# Mutating a helical minibinder against an Anisakis PABS domain

The target, a PABS domain-containing protein from Anisakis simplex: MDITVAERDPVVKDIAKKWFGVKENNRYRIFIKDGVTVLKERMQQNQNFDVVILDSCYFGYEDAICCPTKPYLDESNIRLIRDTLSPNGIMAANMYALRDHDESFKTVINAYKNVFETCLVLDVMLEANKILVCYKRKIEHEDKEKEKIDKAIENIKVQFSLDFWDKY

The starting binder, a 65-residue minibinder: MSDKELILIILLLMMSTRLAKTDDYKEKMIKIAKKIKKQLKKNGIDPQFFLYLLSKTFIRFKRKR

The binder has three helices. The first lies against a hydrophobic surface that includes target Ile131, Ile153 and Ile156. The second meets target Trp19, Phe20 and Phe160, and the third reaches the charged target residues Glu7, Asp9 and Asp55.

All structures and outcomes here come from computation, so real binding may differ. Each candidate mutates the baseline, the best binder so far, and is compared with it.

## Leu11Met + Arg18Ala + Gln48Asn

Q: Suppose we introduce these three mutations. What happens to binding?

A: Predicted binding increases, and this becomes the baseline. Met11 trades target Lys157 for Ile153, Ile156 and Trp165, greasier company that plausibly suits a flexible nonpolar side chain. Ala18 gives up arginine's salt bridge to target Glu127, while Asn48 keeps the hydrogen bond to the target's Lys23 backbone. No single mutation can take the credit.

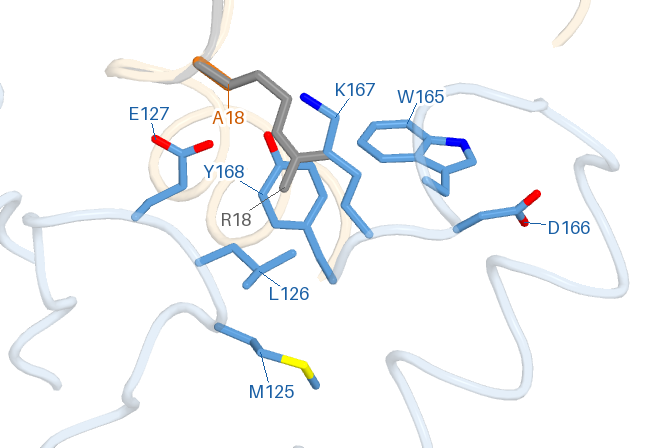
Arg18Ala near target Glu127 and Tyr168, with the old side chain gray, the new one orange and target residues blue. Throughout, dashed lines are the polar contacts of just the one model drawn; a bond that most other predictions lack is treated as absent in the text.

## Tyr52His

Q: Does this variant gain or lose affinity?

A: Neither; predicted affinity is about the same, and the baseline stays. Histidine preserves tyrosine's hydrogen bond to target Glu7 and its packing on Val5, while swapping target Val12 for Ile30. Either polar ring seems to serve.

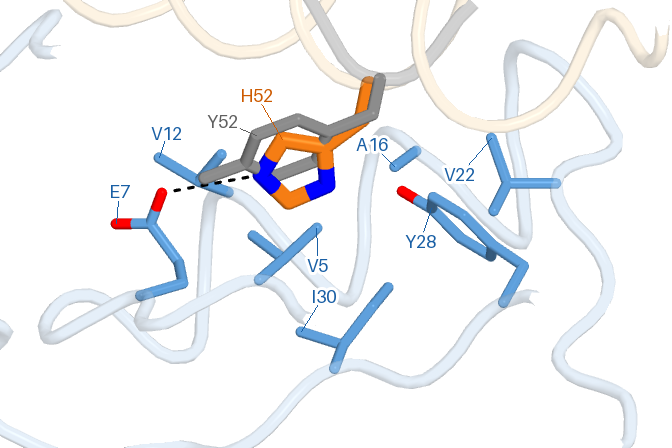
Tyr52His among target Val5, Glu7, Val12 and Ile30.

## Ala33Glu + Leu40Tyr + Tyr52Phe

Q: What does this trio do to affinity?

A: It sharply reduces predicted affinity and is dropped. The binder cannot be placed reliably, so only the old contacts offer clues. Phe52 lacks the hydroxyl that bonded to target Glu7, Glu33 puts a charge where alanine met target Phe20, and Tyr40 adds bulk where leucine met target Phe160. Any could be responsible.

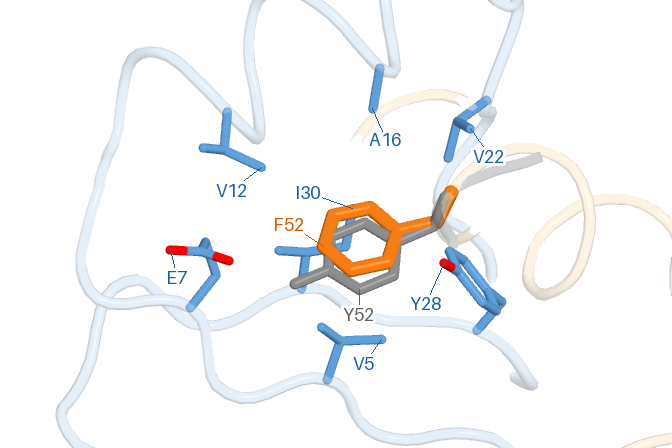
Tyr52Phe with target Val5, Glu7 and Val12.

## Lys4Arg + Ile32Leu + Ala33Gly

Q: How does binding respond to these substitutions?

A: Predicted binding stays put, as does the baseline. Arg4 loses lysine's hydrogen bond to target Gln159 but lies against Ile156 and Phe160. Leu32 meets target Phe164 as isoleucine did, and Gly33 only grazes target Phe20.

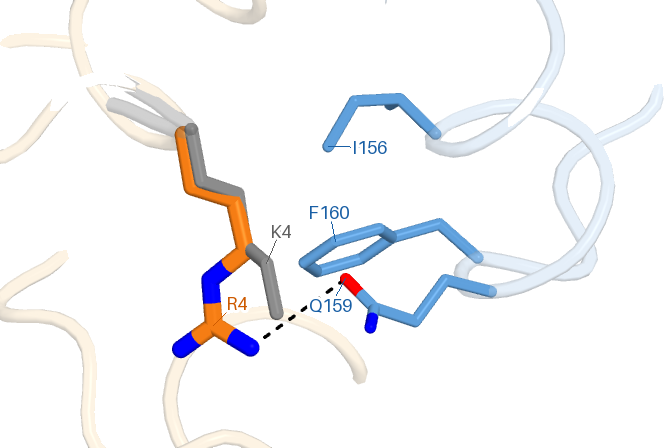
Lys4Arg beside target Ile156, Gln159 and Phe160.

## Phe58Tyr

Q: Is affinity gained or lost with one added hydroxyl?

A: The variant gains predicted affinity and becomes the baseline. The ring stays against target Trp19 and Phe20 and leaves Ile15. Elsewhere, binder Leu13 picks up target Ile131, and binder Ala18 forms a backbone hydrogen bond to target Glu127. The hydroxyl has no evident partner, so the local contacts do not explain the gain.

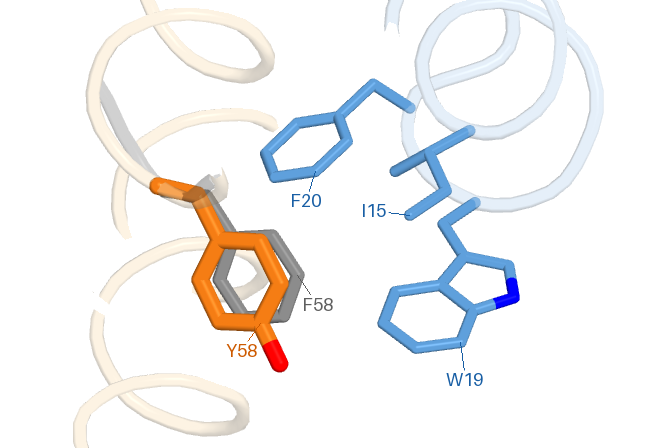
Phe58Tyr next to target Ile15, Trp19 and Phe20.

## Leu8Gly + Lys26Arg + Tyr58Ser

Q: What do these three do to affinity?

A: They greatly reduce predicted affinity and are discarded. No dependable binding arrangement emerges. Leu8 had covered target Ile156, Phe160 and Trp165, and binder Tyr58 had covered target Trp19 and Phe20. Stripping away both side chains probably matters more than the conservative change at position 26, beside target Trp19.

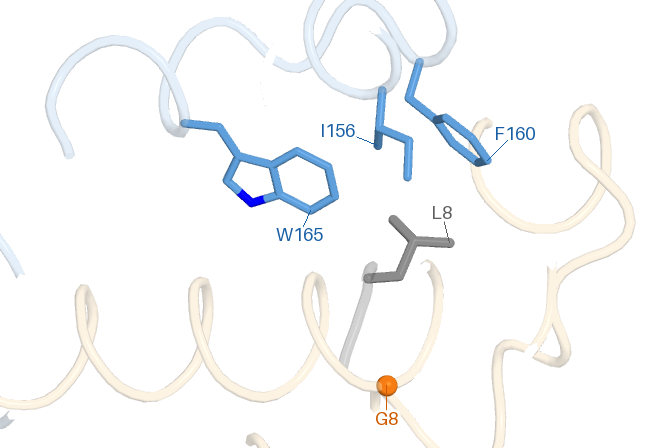
Leu8Gly near target Ile156, Phe160 and Trp165, with the variant overlaid on the earlier design's pose.

## Leu6Phe + Lys31Asp + Tyr52His + Ser55Ala

Q: If we make all four changes, what happens to binding?

A: Predicted binding increases, and all four join the baseline. Leu6 touched only target Ile90, whereas the broader Phe6 also reaches Val51, Ile53 and Ala92. Ala55 adds target Ile15 to Ala16 and Phe20, a nonpolar setting that should suit a methyl group. His52 hydrogen-bonds to target Glu7 and Tyr28, and position 31 makes no lasting contact either way. Tyr52His was neutral alone, so the gain probably involves the other mutations.

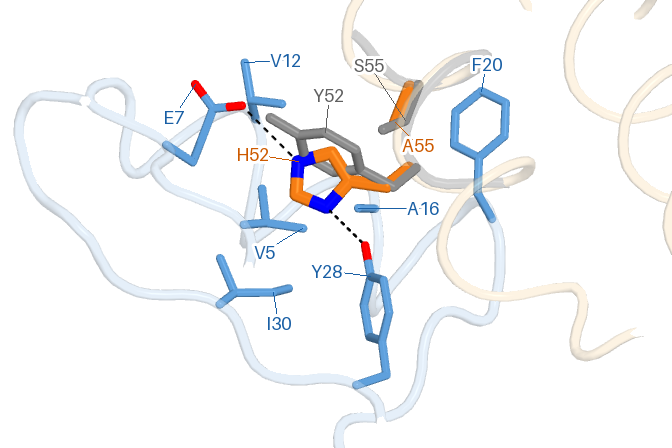
Tyr52His and Ser55Ala with target Glu7, Ala16, Phe20 and Tyr28.

## Ile7Tyr + Ala33Lys + Phe49Leu

Q: Does this combination gain or lose affinity?

A: It loses predicted affinity and is set aside. Tyr7 leaves target Ile153 and Ile156, keeping Ala152 and reaching Ile149. Leu49 only brushes target Ile3 and Tyr28, where phenylalanine packed on those plus Val5 and Ile53. Lys33 gains a hydrogen bond to the target's Trp19 backbone, apparently too little to offset the thinner packing.

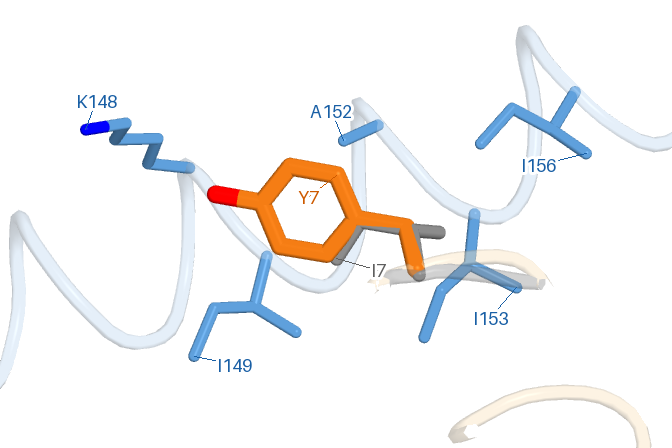
Ile7Tyr alongside target Ile149, Ala152, Ile153 and Ile156.

## Leu13Phe + Thr17Ile + Leu51Tyr + Arg60Lys

Q: What does this set do to affinity?

A: It leaves predicted affinity about the same and is not kept. Phe13 spreads onto target Ile53, Ala92, Asn94 and Ile131 but loses the backbone hydrogen bond to Asn129. Ile17 exchanges threonine's hydrogen bonds to target Glu127 and Asn129 for packing on Val124 and Ile131. Tyr51 adds target Val22, and Lys60 retains the salt bridge to target Asp55. New packing may be balancing lost hydrogen bonds.

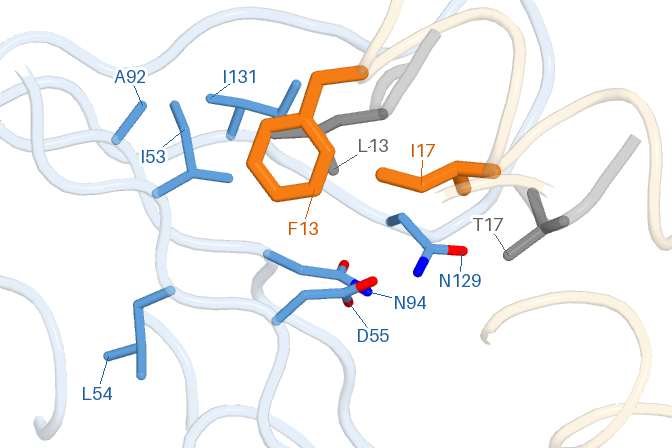
Leu13Phe and Thr17Ile near target Ile53, Asn94, Asn129 and Ile131.

## Ile30Leu + Gln39Lys + Phe49Ile

Q: Suppose these three go in together. What happens to binding?

A: Predicted binding increases, giving a new baseline. Leu30 settles against target Trp19 and Phe20, which isoleucine hardly reached. Lys39 keeps glutamine's packing on target Phe160 and Leu162 and adds a hydrogen bond to the Phe160 backbone. Ile49 lets go of target Val5 and Ile53 but holds Ile3 and Tyr28 and adds Met1. The tighter fit of the binder's second helix is a plausible cause, though nothing isolates it.

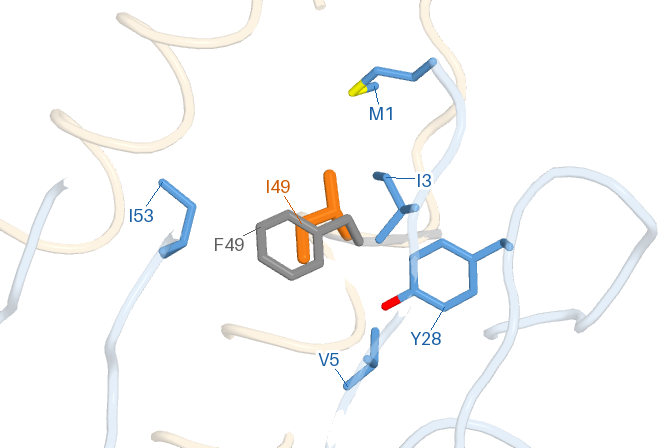
Phe49Ile among target Met1, Ile3, Val5, Tyr28 and Ile53.

## Lys56Tyr

Q: Does this variant gain or lose affinity?

A: It loses predicted affinity, so Lys56 stays. Tyrosine still packs on target Val12 and Asp55 and hydrogen-bonds to the backbone of target Asp55 and Cys57. However, the salt bridge to target Glu7 disappears, as does binder Arg60's hydrogen bond to the target's Asp55 backbone. This acidic patch seems to prefer a positive charge.

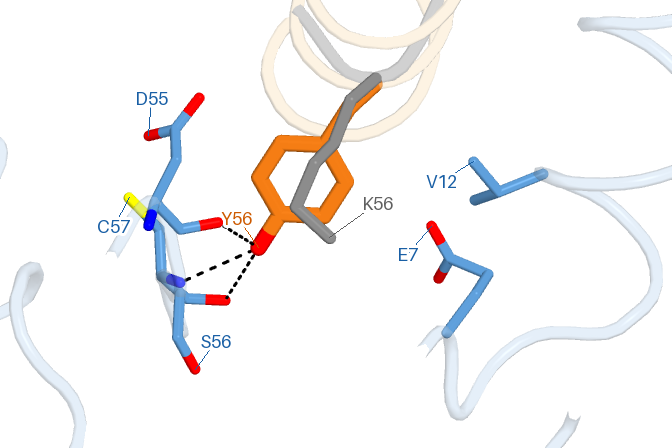
Lys56Tyr with target Glu7, Val12, Asp55 and Cys57.

## Met14Leu

Q: What does leucine here do to affinity?

A: It leaves predicted affinity roughly alone, and Met14 is retained. The shorter, branched side chain keeps target Ile131 and touches Asp123 in place of Val124 and Ile153. Binder Ser16 and Thr17 lose hydrogen bonds to target Asn94 and Asn129, respectively, at little apparent cost.

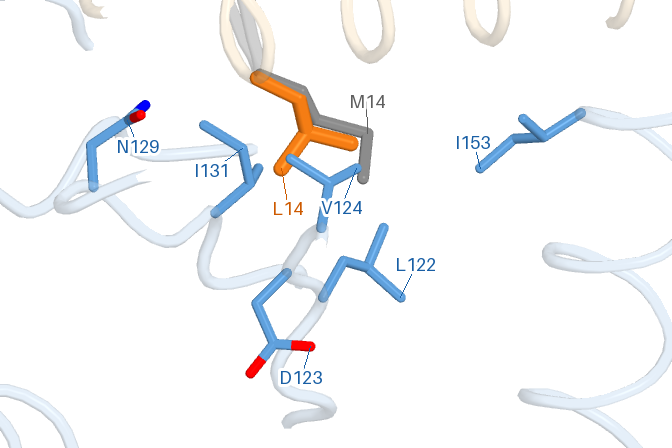
Met14Leu near target Asp123, Val124, Ile131 and Ile153.

## Ala33Ser

Q: With serine in this spot, what happens to binding?

A: Predicted binding stays put, and the baseline keeps alanine. Serine rests on target Phe20 just as alanine does. Glycine was also tolerated here, while glutamate and lysine appeared in losing combinations, suggesting that a small residue fits best.

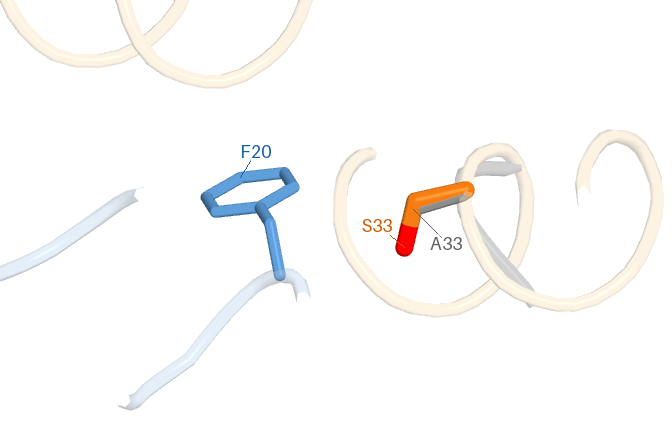
Ala33Ser beside target Phe20.

## Leu8Phe + Leu13Phe + Ala18Tyr + Asn48Ser

Q: Does this foursome gain or lose affinity?

A: It loses a great deal of predicted affinity and is dropped. Phe8 adds target Trp165, and Phe13 adds target Ile53, Ala93 and Asn94. Tyr18 shifts its packing from target Glu127 and Tyr168 to Lys167, while Ser48 loses the hydrogen bond to the target's Lys23 backbone. Three larger rings might crowd the binder's first helix, but Phe13 was tolerated earlier, and the contacts do not clearly explain so large a fall.

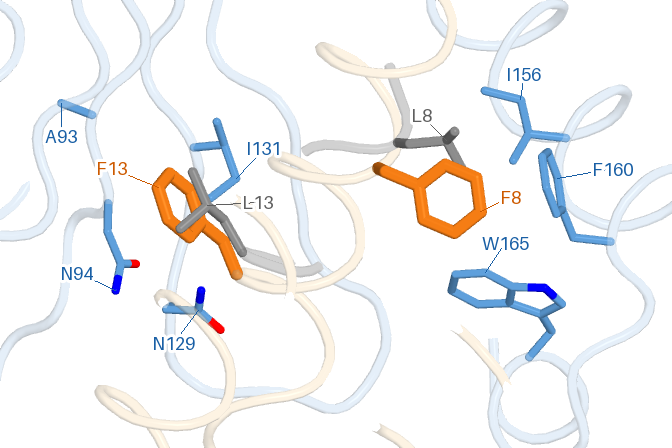
Leu13Phe and Leu8Phe with target Asn94, Ile131, Ile156, Phe160 and Trp165.

## Glu5Tyr + Ser16His + Lys26Tyr

Q: What do these three rings do to affinity?

A: They reduce predicted affinity steeply, and none is kept. Ser16 hydrogen-bonded to target Asn94 and Asn129, but histidine finds no stable partner, perhaps because it is too large. Tyr26 loses lysine's contact with target Trp19, while Tyr5 simply takes over the contact with target Met1. Binder Thr17 also loses its hydrogen bond to target Glu127.

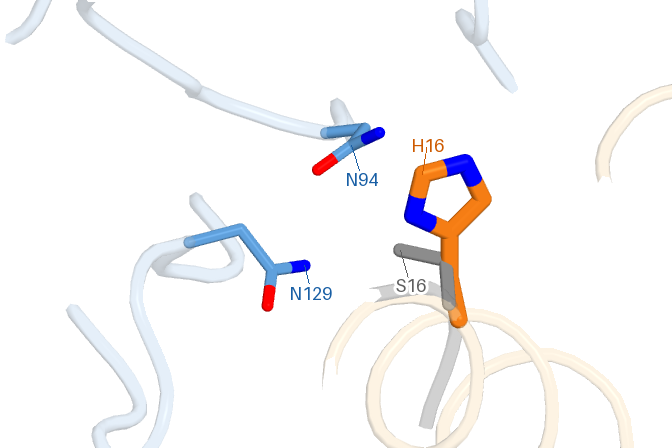
Ser16His near target Asn94 and Asn129.

## Leu13Phe + Lys21Ala + Asn43Asp + Arg60Glu

Q: If these four are introduced, what happens to binding?

A: Predicted binding decreases sharply, and the baseline stands. Glu60 replaces a salt bridge to target Asp55 with a like charge, and Ala21 removes the salt bridge to target Glu127. Asp43 loses touch with target Phe160. The binder shifts, taking Phe13 away from target Asp55 and Ile131 to Ile153, Lys157 and Trp165. Since Lys60 was tolerated, the charge reversal is a reasonable suspect.

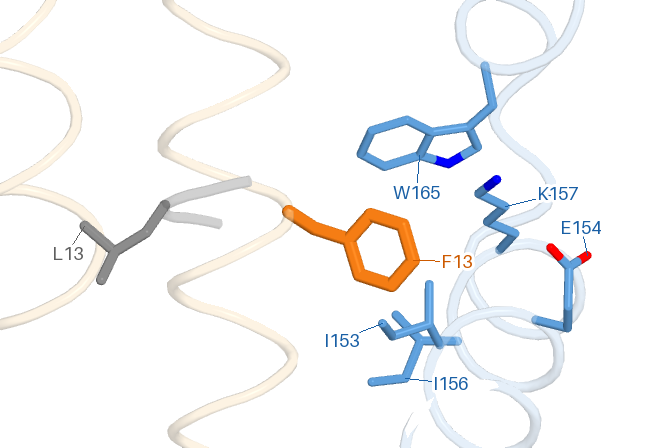
Leu13Phe near target Ile153, Lys157 and Trp165, with the old binder overlaid on the new pose.

## Ile7Leu + Leu13Ile + Ile59Thr

Q: Is affinity gained or lost with these swaps?

A: Much of the predicted affinity is lost, so they are discarded. Leu7 keeps isoleucine's partners. Ile13 holds target Ile131 but trades Asp55 for Asn94 and loses the backbone hydrogen bond to Asn129. The smaller, more polar Thr59 keeps target Val12 and loses Ile15. Branching close to the helical backbone at position 13 may hurt, but these modest changes only partly account for the drop.

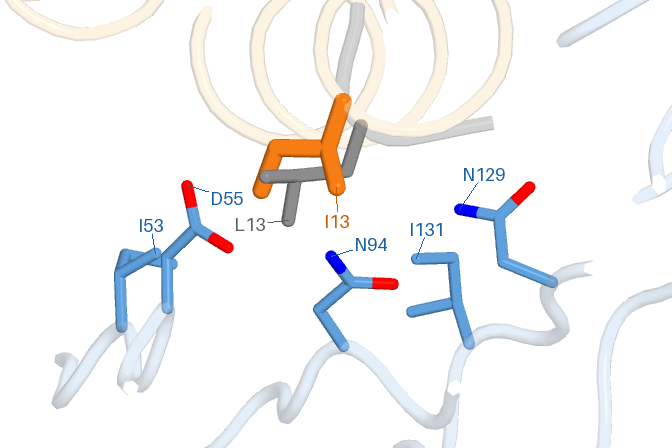
Leu13Ile among target Asp55, Asn94, Asn129 and Ile131.

## Leu51Asn + Arg63Lys + Lys64Met

Q: What does this combination do to affinity?

A: It greatly reduces predicted affinity and is not carried forward. Asn51 hydrogen-bonds to the target's Phe20 backbone but sets a polar amide against that ring, where leucine and tyrosine both served. Lys63 preserves the salt bridge to target Asp9. Met64 stays on target Phe59 but loses the hydrogen bond to Tyr96. Positions 51 and 64 look the likelier causes.

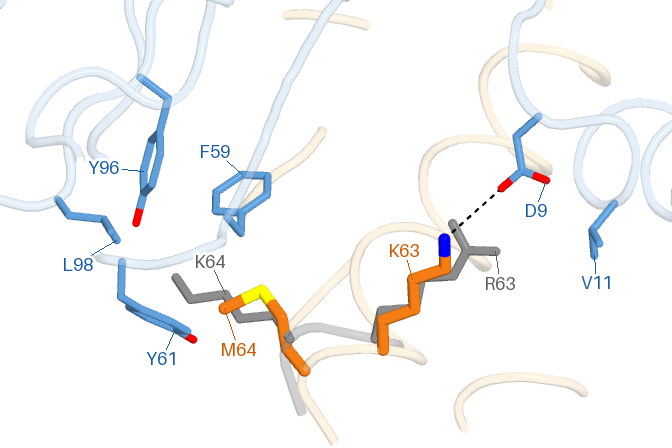
Lys64Met and Arg63Lys with target Asp9, Phe59 and Tyr96.

## The resulting design

The best design overall is the baseline established by Ile30Leu + Gln39Lys + Phe49Ile: MSDKEFILIIMLLMMSTALAKTDDYKEKMLDIAKKIKKKLKKNGIDPNIFLHLLAKTYIRFKRKR

It also carries Leu6Phe, Leu11Met, Arg18Ala, Lys31Asp, Gln48Asn, Tyr52His, Ser55Ala and Phe58Tyr. Its predicted binding is far better than that of the starting binder, and its interface is modelled with confidence.

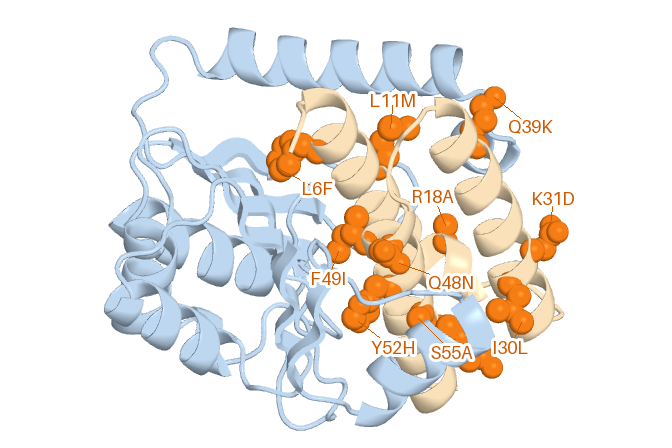
The whole final complex, with the target pale blue, the binder pale orange and side chains that differ from the start as orange spheres.

## What this target wants

The predictions favor a broad hydrophobic face on the binder's first helix. Phe6 covers the target strands around Ile53 and Ile90, while Ile7, Leu8 and Met11 surround target Ile156. Binder Leu13 and either methionine or leucine at position 14 meet target Ile131, and the small, polar Ser16 suits target Asn94 and Asn129.

Around target Trp19 and Phe20, they favor leucine at binder position 30, a large hydrophobic side chain at 51, tyrosine at 58 and small residues at 33 and 55. Facing the target's acids, they favor positive charges at binder positions 56, 60 and 63, and a ring that can hydrogen-bond at 52.

They disfavor removing the charge at binder position 56. Less certainly, because these mutations came in groups, they argue against an acid at 60, bulk at 16 or 33, and shrinking the side chains at 8, 51, 58 or 59.